# Substitutions in a nanobody against a Pseudomonas otitidis DUF3592 protein

The target, a DUF3592 domain-containing protein from Pseudomonas otitidis: MKLNTLLQVAIAGIVIYVGAKEALTLRSWTKATGTVTSVKYDRTARWADNEYTITIRLAYTVDGKTYTDISSRDVGGISLKSTLSLVQPGATVRIKYDPNEPWEAEVTDLGWSG

The starting binder, a nanobody (VHH): QVQLQESGGGLVQAGGSLRLSCAASGRTSRIYKMGWFRQAPGTEREFVAAITWKGGTTYYADSVKGRFTISIDKAKNTVYLQMNSLKPEDTAVYYCAAPVPTGGVDLSDYWGQGTQVTVSS

The two are predicted to dock like this:
């Protein structure tokens, strides 16, 4: 086996390992429920004429400790009212958090994470 | 709390191409989209293009569709604007921007200092 071929196989193996590790890390995030504490929407006309951005603040508990997160999603005008009704303060949303860094979370409900 | 720094502006002949970059630093975890605006002398700042951070959804002003492409390198916290088929009317200062939640759910826009693009006929 030529040296260049061994090096190319080794490099390809490293790339595959790194990609697989990153995918397994994302799949290991823990499912939980967050509670919306506040919500606002803004018209983002200067960014796109017919788009709105909904921003929510949420809280969740991991091992007795409370964490907060802020998440934003763009929505169209037709979907604005229906989406807002689902994320009013007190509503629950599904999230995932990194068990090694619990302050890192992602909202997984309603197509929120893309 | 968020710093945006543009680069890549310059002088180019009509029909030419230029690539702008915008690097974000500081508290970047709350950035959910970034974009480009431009302003020519005597005009209002106008939207050019934007991209969402996680989904990669792109938005373009009608005046640049088909000529400009926005893209993202998440590892570098950097957004690019590839500008092709440039016209003299594309001459402007180009600003990078990001809307960031501050004070709870209120959005504030963060802006770079701008980079000049000049397209000669």
């Amino acid at each position: 086996m030529k040296l260049n071929t061994l090096l190319q196989v080794a490099i390809a193996g490293i790339v595959i390992y790194v990609g697989a590790k990153e995918a397994l890390t994302l799949r290991s995030w823990t499912k939980a429920t967050g509670t919306v504490t506040s919500v606002k929407y803004d018209r983002t006309a200067r960014w796109a004429d017919n788009e709105y951005t909904i921003t929510i603040r949420l809280a969740y508990t991991v091992d007795g400790k409370t964490y907060t997160d802020i998440s934003s999603r763009d929505v169209g005008g037709i979907s604005l009212k229906s989406t807002l009704s689902l994320v009013q303060p007190g509503a629950t949303v599904r999230i995932k958090y990194d068990p090694n860094e619990p302050w890192e979370a992602e909202v997984t409900d309603l197509g929120w994470s893309g | 709390q968020v710093q945006l720094q543009e680069s890549g502006g310059g002088l180019v002949q009509a029909g030419g191409s230029l690539r702008l970059s915008c690097a974000a630093s500081g508290r970047t975890s709350r950035i959910y989209k970034m974009g480009w605006f431009r302003q020519a002398p005597g005009t209002e700042r106008e939207f050019v293009a934007a991209i969402t951070w996680k989904g990669g959804t792109t938005y373009y002003a009608d005046s640049v569709k088909g000529r400009f492409t926005i893209s993202i390198d998440k590892a570098k916290n950097t957004v690019y604007l590839q500008m092709n088929s440039l016209k003299p009317e594309d001459t402007a200062v180009y600003y990078c921007a990001a809307p960031v939640p501050t004070g709870g759910v209120d959005l504030s826009d963060y802006w770079g200092q701008g980079t000049q693009v000049t397209v000669s006929s």

Numbering is sequential along each chain and follows no antibody scheme. All structures and binding outcomes were computed, and none was measured.

The site combined strands and loops. On the target's strands, I70 met binder R30 and P101, while V39, K40 and T55 through R57 surrounded binder V105. A target loop presented W47 to binder K33, F37, F47, A50, A97 and P99. Salt bridges joined binder K33, K54, D106 and D109 to target D74, E106, K40 and R46, respectively.

Each mutant was made from the best binder so far, called the template.

## Y59K and D109H

If I had to sum up the prediction for Y59K with D109H in a word, it would be "worse." Binder Y59, in CDR2, had rested against target E51, and D109, in CDR3, had paired with target R46. The mutant could not be placed reliably. Losing the salt bridge was a plausible cost, but neither substitution was tested alone.

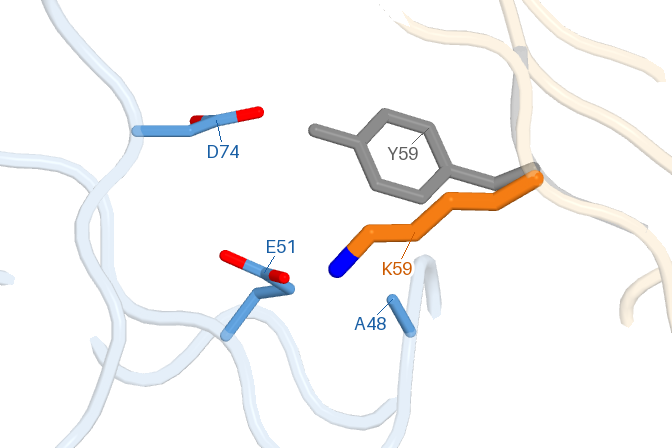
Y59K overlaid on the template's pose, with the old side chain gray, the new one orange, and target A48, E51 and D74 blue. Each close-up shows one of several predicted models, with close polar atoms joined by dashes; only those that persist from model to model count as bonds in the text.

## G35L

For G35L, the computed call was worse. This CDR1 glycine had only grazed target W47, and leucine gave no dependable binding arrangement. There may have been no room for a branched side chain.

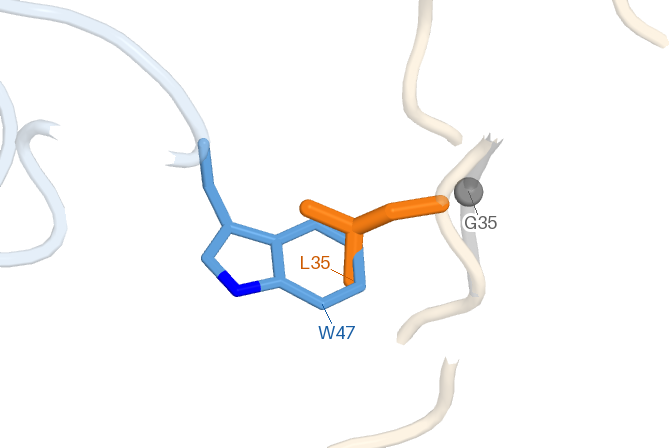
G35L overlaid on the template's pose, beside target W47.

## P99L

Of the template and the P99L mutant, the better predicted binder was the mutant, by far. Both CDR3 residues lay against target W47, but leucine may have fitted the indole ring better or freed the backbone from proline's constraint. Binder Y32 traded a hydrogen bond to target T53 for one to the backbone of target D74, and binder Y59 left target E51 to bond with D74 too. P99L entered the template.

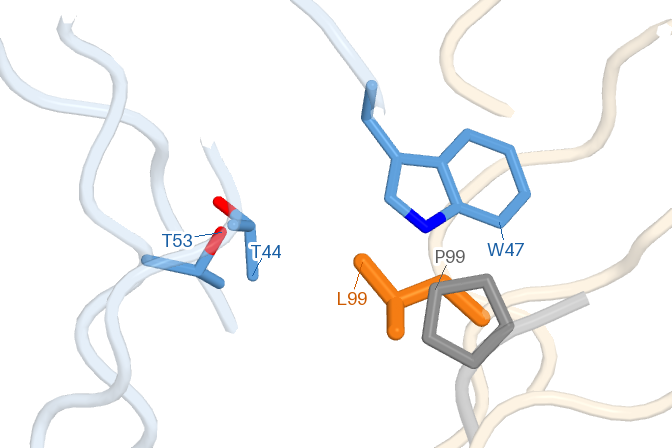
P99L with target T44, W47 and T53.

## P101F

Summed up briefly, the prediction for P101F was "far worse." Proline in CDR3 had touched target T55 and I70, and phenylalanine added S72. However, binder Y32 lost its bond to the target D74 backbone, and binder L107 left target D42. The larger ring may have gained its contact by displacing its neighbors.

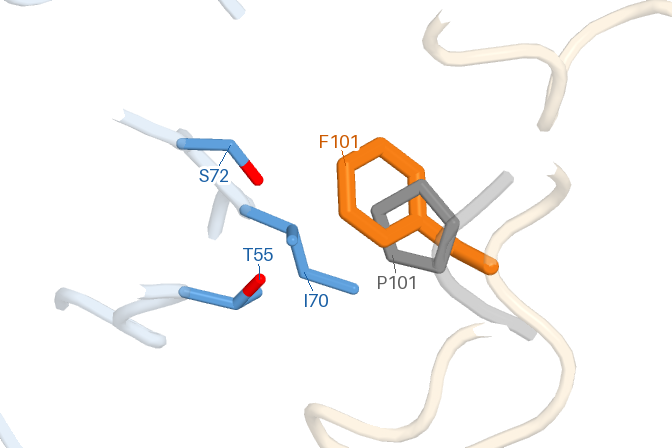
P101F with target T55, I70 and S72.

## G104F and V105T

For G104F with V105T, the computed call was much worse. Binder G104 had brushed target I70, while V105 had nestled against target S38 through K40 and T55 through R57. No trustworthy complex emerged, so added bulk, lost glycine flexibility or threonine's polarity could each have been responsible.

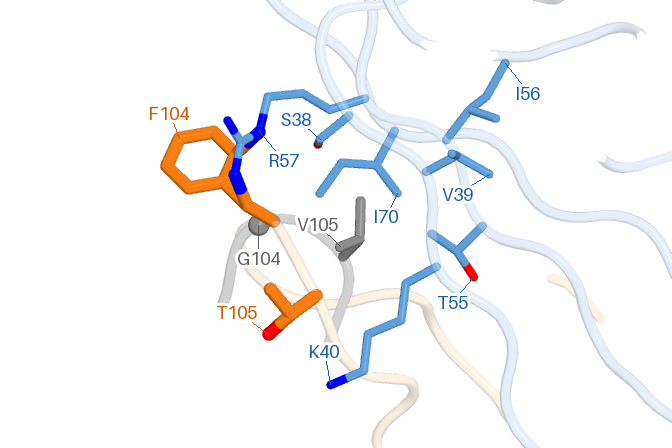
G104F and V105T with target S38 through K40, T55 through R57, and I70.

## Y32R

Between the template and Y32R, the prediction strongly favored the template. This CDR1 tyrosine had lain against target T53, S72, R73 and D74, hydrogen bonding to both the side chain and backbone of D74. The mutant had no reliable placement. Although arginine can pair with aspartate, it apparently could not replace the ring and hydroxyl.

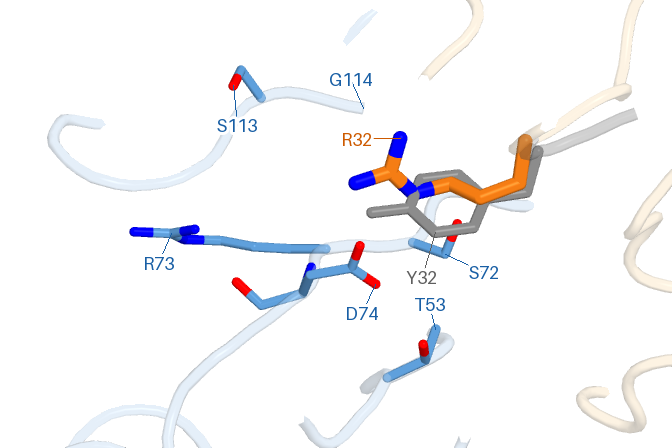
Y32R with target T53, S72 through D74, S113 and G114.

## L107Y

My short summary of the prediction for L107Y would be "far worse." Leucine in CDR3 had contacted target D42 and T53, whereas tyrosine left the binding geometry uncertain. Its longer, rigid side chain perhaps did not fit.

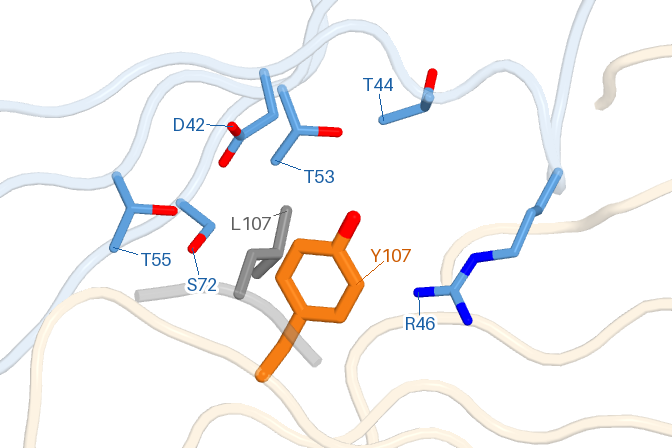
L107Y with target D42, T44, R46, T53, T55 and S72.

## V105L

For V105L, the computed call was better. Leucine kept valine's contacts on the target strands and also reached target I70, suggesting that the extra carbon filled available space. The backbone of binder G103 gained a hydrogen bond to target R57, and binder D109 gained one to target W47. Although binder D106 drew close to the like-charged target D42, V105L joined P99L in the template.

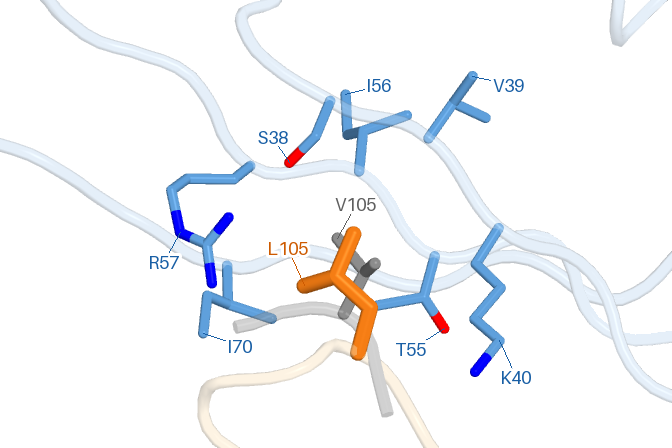
V105L with target S38 through K40, T55 through R57, and I70.

## T52I and G103D

Of the template and the mutant carrying T52I and G103D, the better predicted binder was the mutant. In CDR2, T52 had lacked a steady partner, but isoleucine met target G114. Binder T57 also gained hydrogen bonds to the G114 backbone, while binder K54 lost contact with target E106. Binder D103 kept glycine's backbone bond to target R57 without forming a salt bridge. Both substitutions were carried forward, and their contributions could not be separated.

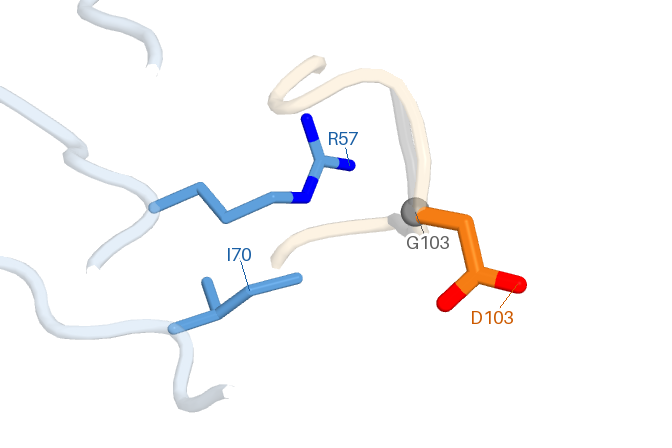
G103D with target R57 and I70.

## K33V and A97G

Put briefly, K33V with A97G was predicted to be much worse. Both original residues had touched target W47, and K33, in CDR1, had formed a salt bridge with target D74. The mutant found no convincing position, plausibly because it gave up both a charge pair and packing around the tryptophan.

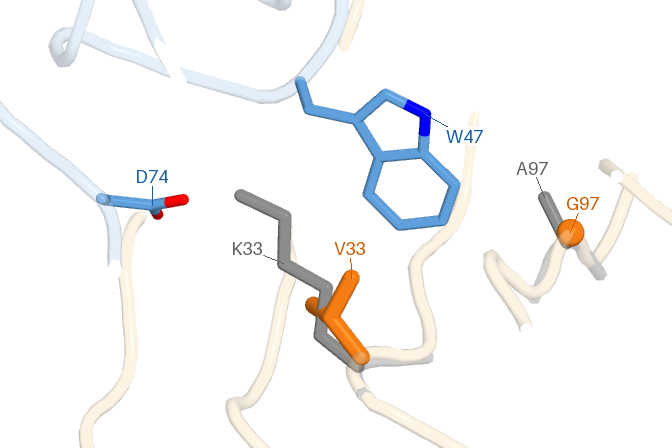
K33V and A97G overlaid on the template's pose, with target W47 and D74.

## Y32F and L105V

For Y32F with L105V, the computed call was worse. Phenylalanine preserved the ring's packing, but the hydrogen bonds from this position to target D74 disappeared with the hydroxyl. Valine no longer reached target I70, and binder T57, Y59 and D103 also lost hydrogen bonds. Either substitution could have contributed.

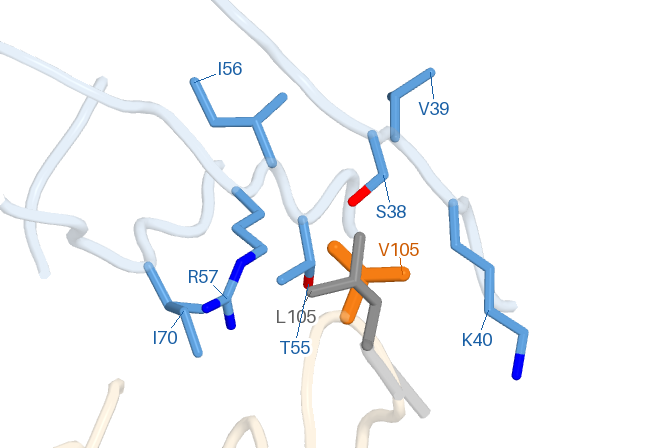
L105V with target S38 through K40, T55 through R57, and I70.

## Y59R and P101G

Between the template and Y59R with P101G, the better predicted binder was the template. Arginine stayed against target A48 but lacked tyrosine's hydrogen bonds to target N50 and D74. Glycine gave up proline's contact with target I70 and may have loosened CDR3, where D103 lost its bond to target R57. The cost could not be assigned to either alone.

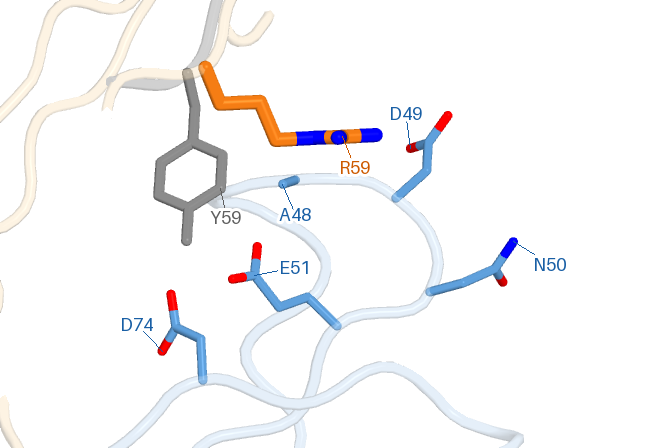
Y59R with target A48 through E51 and D74.

## L105V

In a word, the prediction for L105V alone was "worse." The shorter side chain lost target V39 and I70, and the hydrogen bonds from binder T57 to target G114 and binder D109 to target W47 vanished. Since this reversal was unfavorable by itself, its earlier pairing with Y32F did not establish the value of the tyrosine hydroxyl.

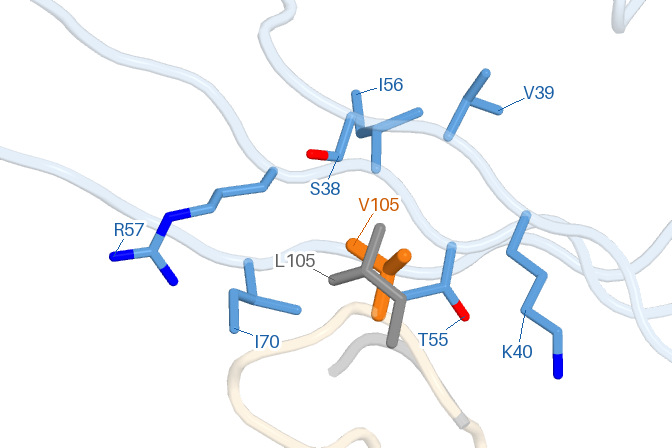
L105V among target S38 through K40, T55 through R57, and I70.

## A98L

For A98L, the computed call was worse. Both residues at this CDR3 position only skimmed target W47, so direct contacts did not explain the result. The effect may have been indirect, since binder Y59 and D109 lost their hydrogen bonds to target D74 and W47, respectively.

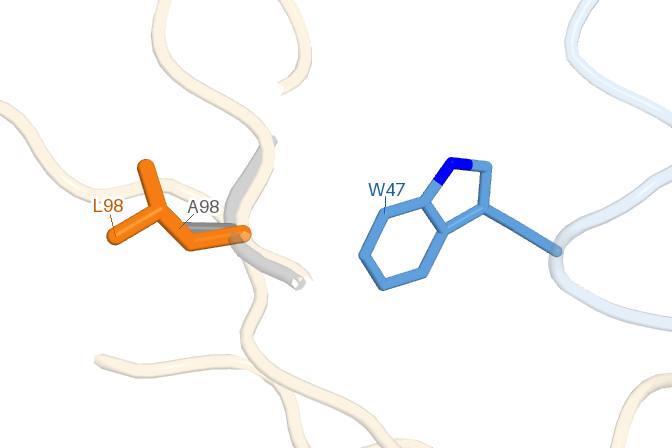
A98L beside target W47.

## L105Y

Of the template and L105Y, the template was expected to bind far better. Tyrosine retained only target S38 and K40 from leucine's broad patch, and binder T57 lost its bonds to target G114. The patch seemed to suit a medium aliphatic side chain, with valine a little short and tyrosine too bulky or polar.

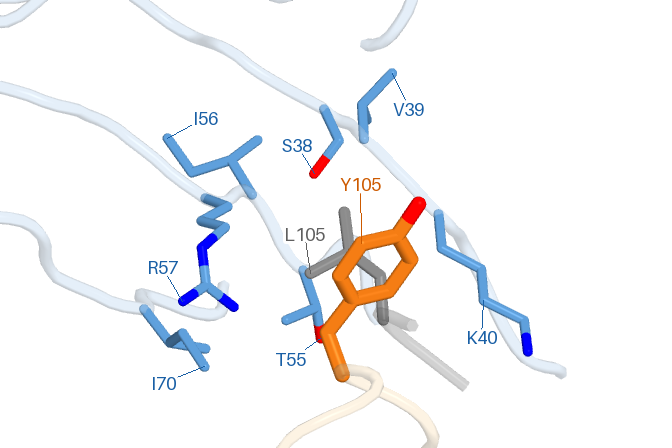
L105Y with target S38 through K40, T55 through R57, and I70.

## P101K

If I had to sum up the prediction for P101K, it would be "far worse." Lysine touched target I70 as proline had, but binder L105 lost that contact, and binder T57 and D109 lost hydrogen bonds. Together with P101F, this suggested that proline mattered for shaping CDR3.

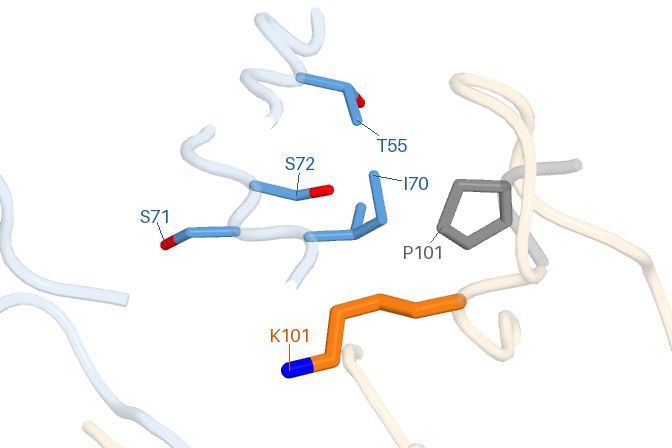
P101K with target T55 and I70 through S72.

## K33N

For K33N, the computed call was much worse. Asparagine kept lysine's contact with target W47 but, being neutral, could not form the salt bridge to target D74. Binder T57 and D109 also lost hydrogen bonds. The missing charge pair was the likeliest cause, consistent with the mutant containing K33V.

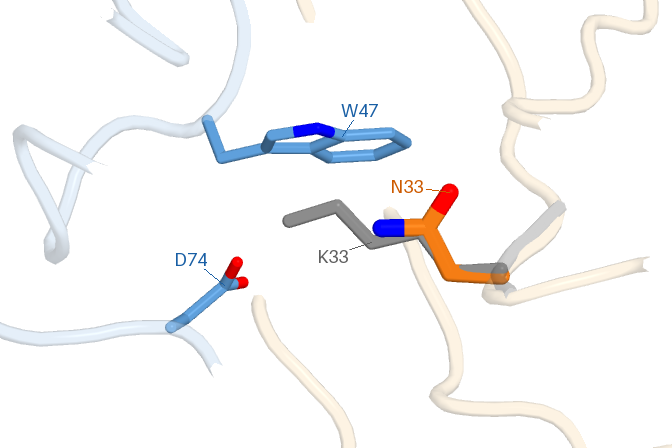
K33N with target W47 and D74.

## The final design

The best design carried T52I, P99L, G103D and V105L. It was predicted to bind far better than the starting nanobody, and its interface was modelled with confidence.

Its sequence: QVQLQESGGGLVQAGGSLRLSCAASGRTSRIYKMGWFRQAPGTEREFVAAIIWKGGTTYYADSVKGRFTISIDKAKNTVYLQMNSLKPEDTAVYYCAALVPTDGLDLSDYWGQGTQVTVSS

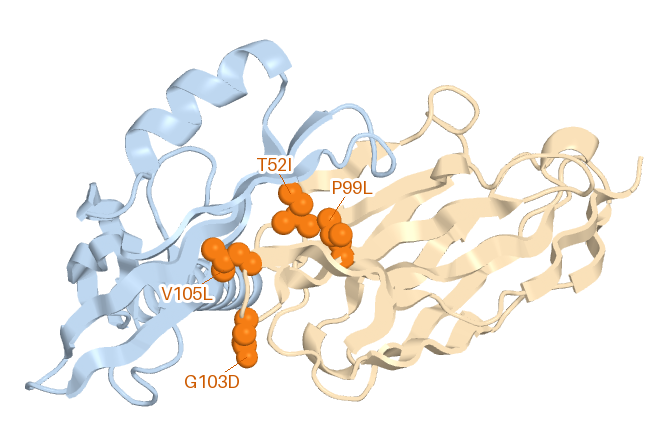
The final complex, with the target pale blue, the binder pale orange, and side chains that differ from the start as orange spheres.

## What the predictions favored

Around target W47, the predictions favored a largely hydrophobic enclosure of binder F37, F47, A50, A97 and L99, with leucine at 99 bringing the largest gain. On the target strands, they favored leucine at binder 105 over valine or tyrosine, and leucine at binder 107 over tyrosine.

Target D74 was best served by a positively charged lysine at binder 33 and an aromatic ring at binder 32, with binder Y32 and Y59 supplying hydrogen bonds. The best design also kept binder D106 and D109 opposite target K40 and R46. Binder I52 and D103 were favored as a pair, accompanied by new CDR2 contacts with target G114.

The predictions argued against removing the charge at binder 33, placing arginine at 32, replacing proline at 101, enlarging G35 or A98 to leucine, and putting aromatic rings at 101, 105 or 107.